# A nanobody against a fungal peptidylprolyl isomerase

The starting design is a nanobody that sits against its target, a fungal peptidylprolyl isomerase, mainly through CDR3.

Target sequence: MGVTKQILKPGNGVDSPKKGDEVAMHYTGWLYNPNQPENKGDKFDSSHDRGQPLRSAIGMGRLIRGWDEGVPQMTVGEEALLTITGDYAYGERGFPGLIPPNATLLFHVQLVAINGKTA

Starting nanobody: QVQLQESGGGLVQPGGSLRLSCAASGFTLSSYWTSWVRQAPGEGREWVSTIRNGGDSTYYADSVEGRFTIARDNVKNTLYLLMDSLKSDDTAVYYCARLEGGDLLHRDFYWGQGTQVTVSS

Numbering runs sequentially along each chain, without an antibody scheme. The binder's Leu105 fills a hydrophobic pocket formed by target Tyr27, Leu54, Ile64, Trp67 and Phe107, while its neighbor Leu104 lies against target Phe44, Asp45 and Phe95. The loop's backbone hydrogen-bonds to target Asp45, Tyr90, Ile64 and Arg62, and binder Glu100 forms a salt bridge with that arginine. To one side, binder Trp33, Trp47, Tyr59 and Leu99 cover the target loop from Phe95 to Leu98.

Nothing here is measured in a lab: the structures are predicted, and each effect is judged by how the model rates the interface. Every candidate is built on the current lead and compared with it.

## Candidate 1

N53K with L105I is expected to give a weaker binder. Ile105 stays in the pocket and keeps its backbone hydrogen bond, but its packing shifts from target Ile64 to Leu63. In CDR2, Asn53 only grazed target Arg50; Lys53 gains a salt bridge to target Asp45 while bringing a positive charge near that arginine. Either repulsion or the branching of isoleucine could be responsible.

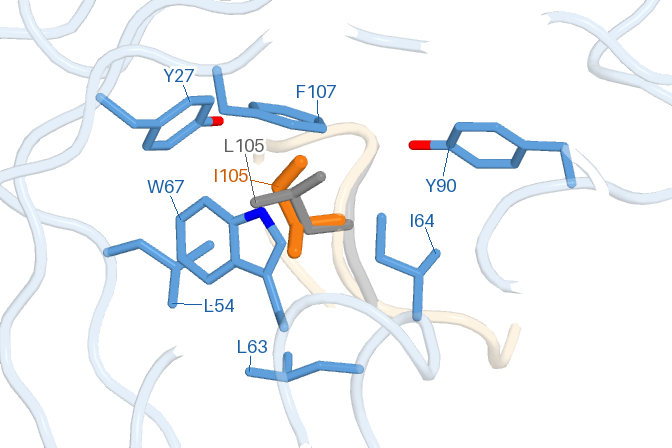
L105I, with the old side chain gray, the new one orange, and target residues including Leu63, Ile64 and Trp67 blue. The close-ups each come from a single predicted structure, whose polar contacts are dashed; only those that persist from model to model count as bonds in the text.

## Candidate 2

Together, T50Y, G102D and R107L are predicted to be helpful, and all three enter the current lead. In CDR2, Thr50 scarcely reached target Phe95, whereas Tyr50 rests on target Pro96 and hydrogen-bonds to its backbone. In CDR3, Asp102 turns a glancing contact with target Arg50 into packing, a salt bridge and a backbone hydrogen bond. Leu107 retains the arginine's contacts with target Arg62, Leu63 and Ile64, and plausibly suits Arg62 better for being uncharged. The credit cannot be divided.

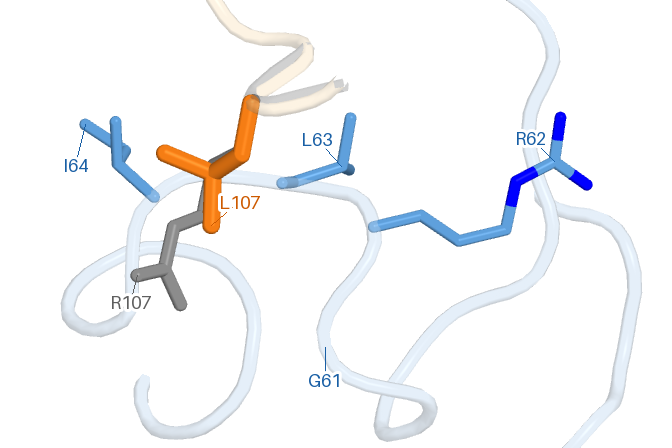
R107L beside target Gly61, Arg62, Leu63 and Ile64.

## Candidate 3

N53Y is predicted to be harmless but no help, and is not kept. The ring leans on target Arg50, which the asparagine hardly met, and binder Tyr50 picks up target Phe95. More contact evidently need not mean a better design.

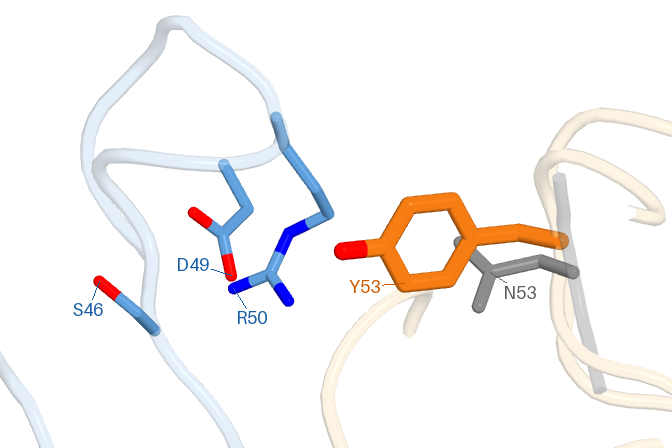
N53Y near target Ser46, Asp49 and Arg50.

## Candidate 4

H106P makes the nanobody far less likely to bind, by the model. Binder His106 hydrogen-bonded to target Ser56 and lay against Leu63; with proline, the complex cannot be placed reliably. Proline removes that hydrogen-bonding side chain and restricts the backbone, which may disturb the main-chain bonds on either side.

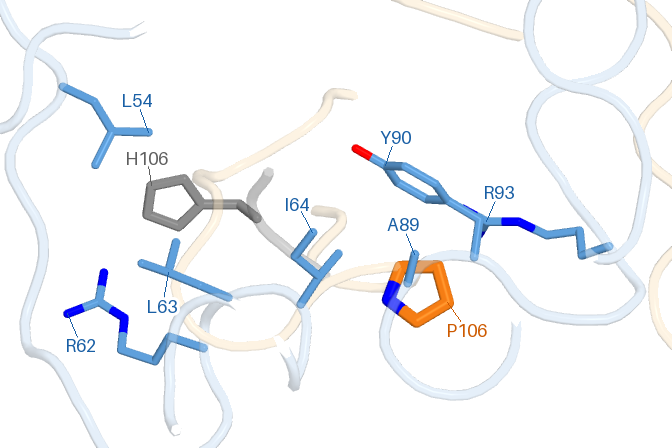
H106P laid onto the earlier design's pose, near target Leu54, Arg62, Leu63 and Ile64.

## Candidate 5

The combination of Y59F, D102T and L104W is predicted to be very harmful. No trustworthy pose emerges, so only the old contacts guide us. Binder Tyr59, against target Pro96 and Gly97, loses its hydroxyl; position 102 loses the charge that paired with target Arg50; and a bulky indole replaces the leucine beside target Phe44 and Phe95. Any of these could contribute.

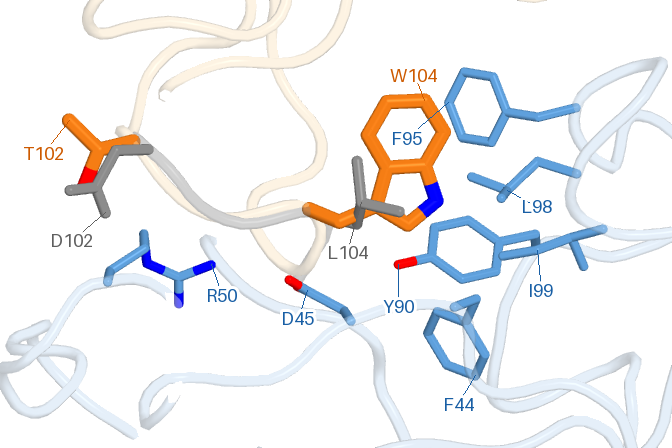
L104W and D102T among target Phe44, Asp45, Arg50, Tyr90 and Phe95.

## Candidate 6

With N53D and L105W, a much weaker binder is expected, and the model finds no dependable arrangement. Aspartate at binder position 53 looks chemically reasonable near target Arg50. I suspect instead that tryptophan is too large for the pocket Leu105 filled, though the pair does not isolate it.

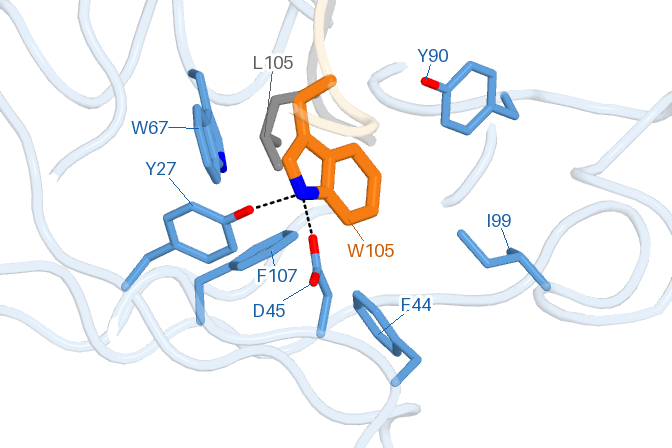
L105W with target Tyr27, Phe44, Trp67 and Phe107.

## Candidate 7

Y59F and L104W, now with Asp102 retained, leave the design far less likely to bind, by the model. Trp104 preserves the backbone bonds to target Asp45 and Tyr90 but trades target Phe44 for Leu98. Phe59 holds target Gly97 and lets go of Pro96, and binder Trp33 loses target Phe95. The indole may be unsettling this aromatic patch; in any case, a large loss does not require D102T.

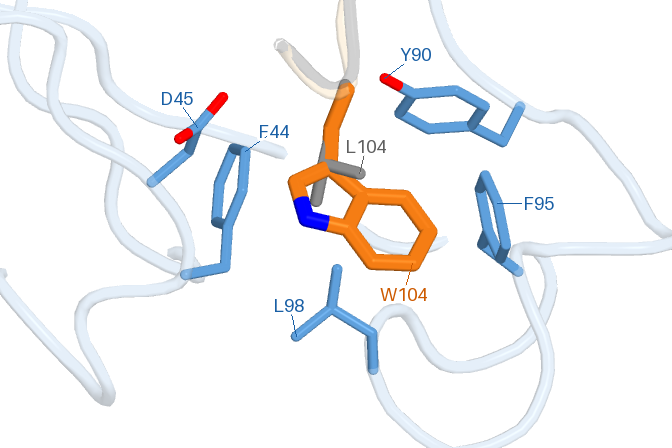
L104W beside target Phe44, Asp45, Tyr90, Phe95 and Leu98.

## Candidate 8

F109Y alone is expected to make a stronger binder, and joins the current lead. This CDR3 residue is peripheral: phenylalanine brushed target Arg93, and tyrosine brushes both Arg93 and Phe95. A hydroxyl may suit that partly polar edge, but such faint contacts do not explain the gain.

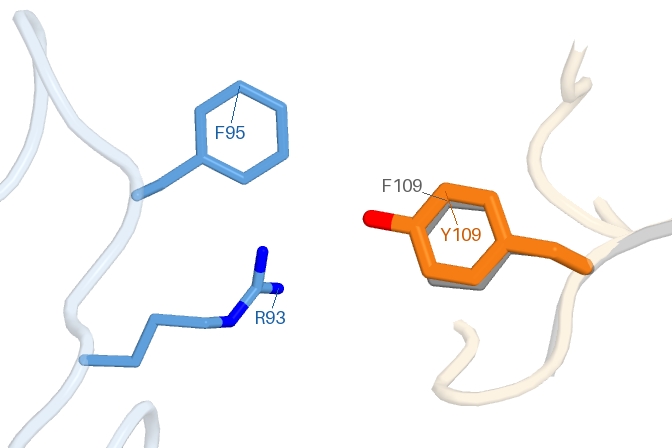
F109Y near target Arg93 and Phe95.

## Candidate 9

Pairing L105Y with H106F is predicted to do considerable harm. Tyr105 reaches target Phe44 and hydrogen-bonds to Asp45, but no longer packs against Leu54 or Ile64. Phe106 touches target Ser56 without the histidine's hydrogen bond. Elsewhere, binder Asp102 loses its salt bridge, and like charges approach: binder Arg52 to target Arg50, and binder Asp103 to target Asp45. The larger rings seem to fit only at the expense of their surroundings.

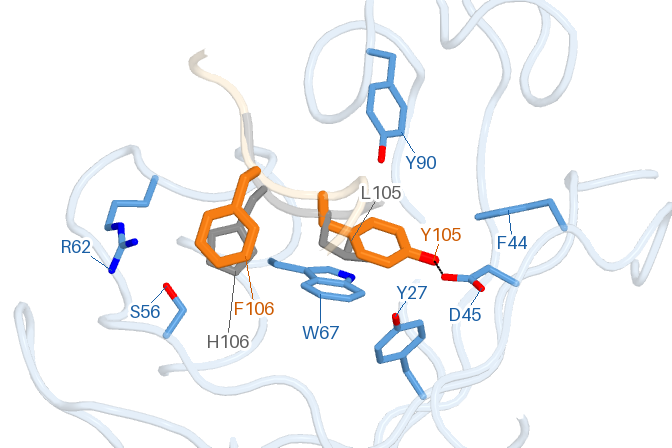
L105Y and H106F among target Tyr27, Asp45, Ser56, Arg62 and Trp67.

## Candidate 10

By the model, Y59H plus L105W is much less likely to bind. The pose is too uncertain to say whether His59 still meets target Pro96 and Gly97. Tryptophan at binder position 105 has now fared badly with different partners, strengthening the suspicion that it overfills the pocket.

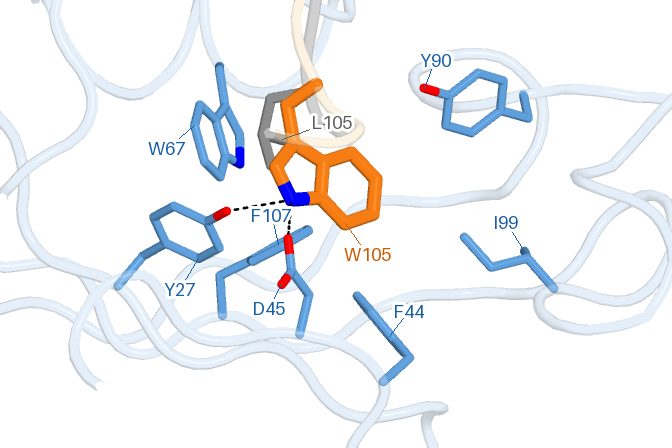
L105W with target Tyr27, Trp67, Tyr90, Ile99 and Phe107.

## Candidate 11

D102E leaves the design about as likely to bind, by the model, and the current lead stands. The longer glutamate only skims target Arg50, giving up the aspartate's salt bridge, packing and backbone bond. Those interactions therefore appear dispensable.

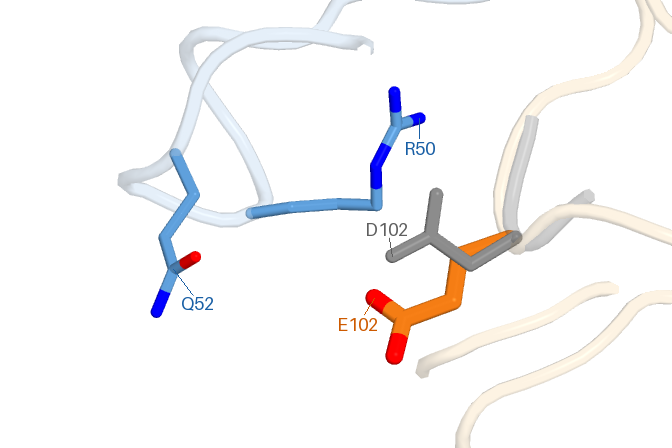
D102E near target Arg50 and Gln52.

## Candidate 12

Y59G and D102H are together predicted to be helpful, and both are carried forward. Each reduces direct contact: Gly59 hardly reaches target Pro96 and Gly97, and His102 only grazes target Arg50. However, framework Trp47 of the binder now meets target Pro96, and binder Tyr50 gains target Gly97 and Leu98. Removing one ring may let its neighbors settle onto this loop, although D102H could also contribute.

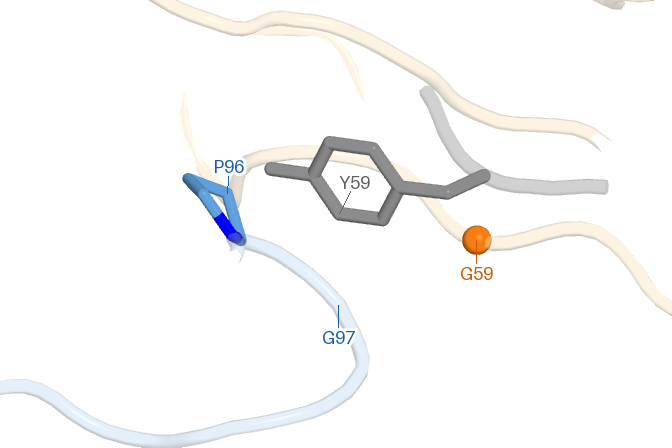
Y59G beside target Pro96 and Gly97.

## Candidate 13

G59A, D103F and L104I are expected to yield a far weaker binder, for which the model offers no reliable pose. Binder position 59 gains a methyl group, a large ring replaces Asp103 beside target Leu54, and position 104 becomes branched next to the backbone that bonds to target Asp45 and Tyr90. Crowding is plausible, but its source is unresolved.

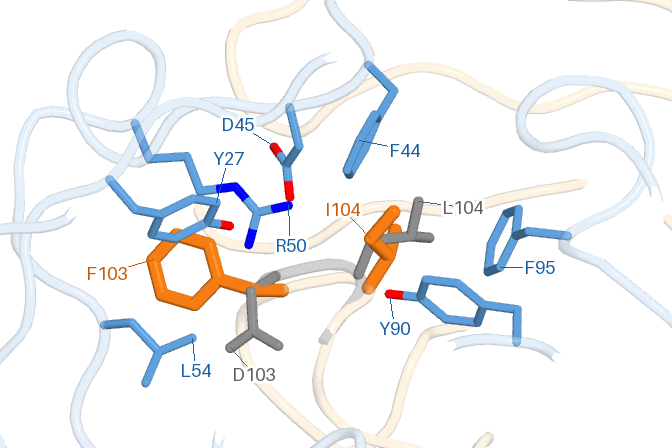
L104I and D103F among target Phe44, Asp45, Leu54, Tyr90 and Phe95.

## Candidate 14

N53K and L105I, joined by the reversion L107R, are predicted to be strongly harmful. Lys53 lies against target Arg50, this time with no compensating salt bridge. Ile105 shifts toward target Leu63 and Arg107 toward Gly61; both keep their backbone bonds but stop packing against target Ile64. Uncovering that residue and adding positive charge near target arginines are both likely costs.

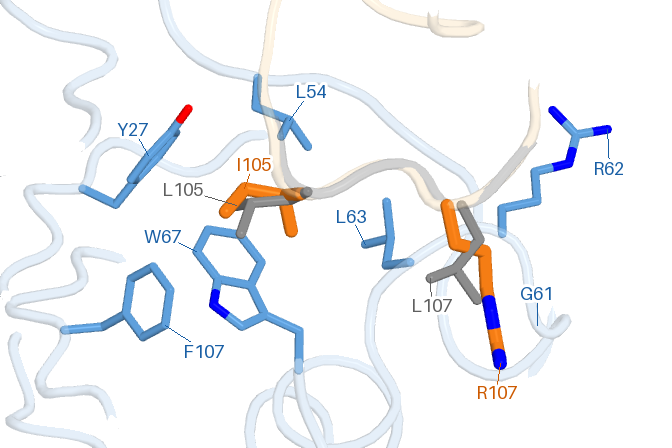
L105I and L107R with target Leu54, Gly61, Arg62, Leu63 and Trp67.

## Candidate 15

R52L by itself makes binding far less likely, by the model. In CDR2, Arg52 only skirted target Phe44, Asp45 and Asp49, and leucine makes no consistent contact. Binder Tyr50 also loses target Gly97, while binder His106 gains target Leu54. These changes hardly account for so large an effect; longer-range attraction to the aspartates, or support for the binder's own loops, might.

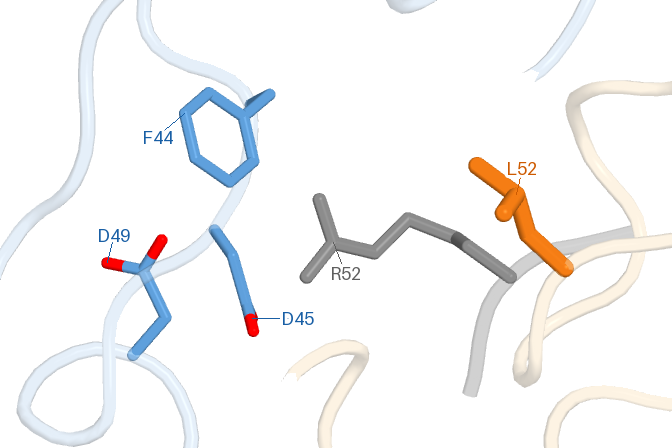
R52L near target Phe44, Asp45 and Asp49.

## Candidate 16

Combining N53Y with the reversion G59Y gives what is expected to be a weaker binder. Tyr53 adds a hydrogen bond to target Asp45 and packing against Arg50. The restored Tyr59 meets target Leu98, while binder Tyr50 slides from target Gly97 to Pro96. Since N53Y was neutral in an earlier background, bulk at position 59 is the likelier cause.

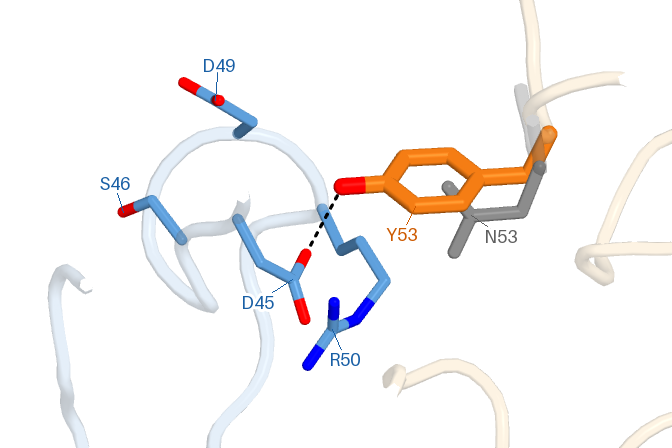
N53Y beside target Asp45, Ser46, Asp49 and Arg50.

## Candidate 17

Y50F with G59R is predicted to be very harmful. Phe50 keeps the tyrosine's contacts with target Phe95, Gly97 and Leu98, and Arg59 reaches out to hydrogen-bond with the Gly97 backbone. Binder Trp47 exchanges target Arg93 for Gly97, and binder Arg52 and Leu99 gain contacts. Little here explains the loss; the missing hydroxyl and the long, charged side chain both remain suspects.

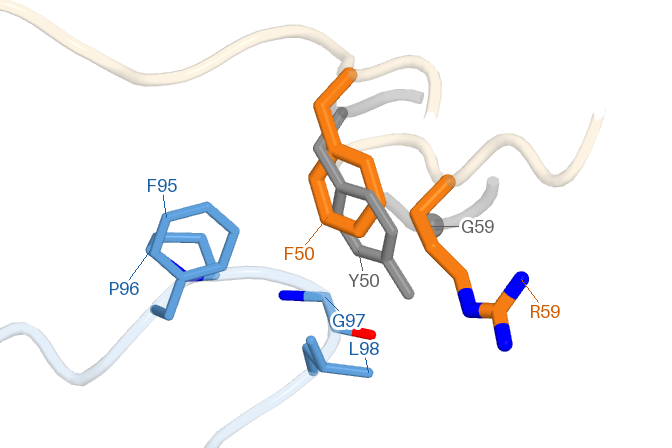
Y50F and G59R against target Phe95, Pro96, Gly97 and Leu98.

## The resulting design and what the target wants

The best design is candidate 12, which is far more likely to bind than the start, by the model, and has a confidently predicted interface. Relative to the start, it carries T50Y, Y59G, G102H, R107L and F109Y.

Final nanobody: QVQLQESGGGLVQPGGSLRLSCAASGFTLSSYWTSWVRQAPGEGREWVSYIRNGGDSTGYADSVEGRFTIARDNVKNTLYLLMDSLKSDDTAVYYCARLEGHDLLHLDYYWGQGTQVTVSS

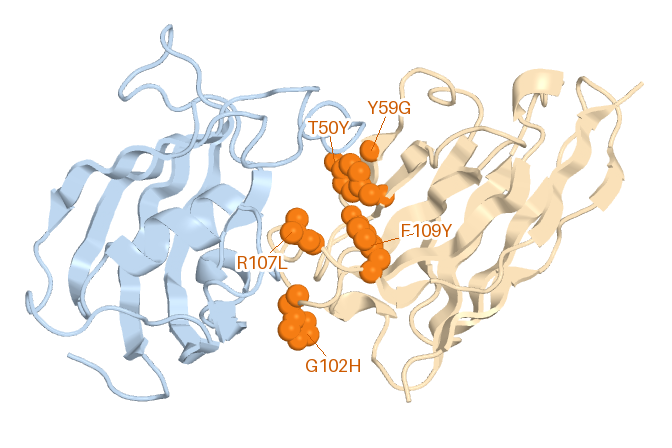
The whole final complex, with the target pale blue, the binder pale orange, and side chains that differ from the start as orange spheres.

The predictions favor a CDR3 anchored by backbone hydrogen bonds, with Leu104 against target Phe44 and Phe95 and Leu105 in the pocket at target Trp67. Beside them, they favor His106 bonding to target Ser56, probably an uncharged Leu107 over target Ile64, and tyrosine at the peripheral position 109. Binder Glu100 keeps its salt bridge to target Arg62, though it is never varied.

Over the target loop from Phe95 to Leu98, the preferred arrangement uses binder Trp33, Trp47 and Tyr50, with Gly59 apparently leaving them room. Binder Arg52 is worth keeping despite its faint contacts, whereas position 102 needs no salt bridge.

The predictions argue against proline at binder position 106 and leucine at 52. From combined substitutions only, they also discourage aromatic or beta-branched replacements for Leu104 and Leu105, renewed bulk at 59, and lysine at 53 beside target Arg50.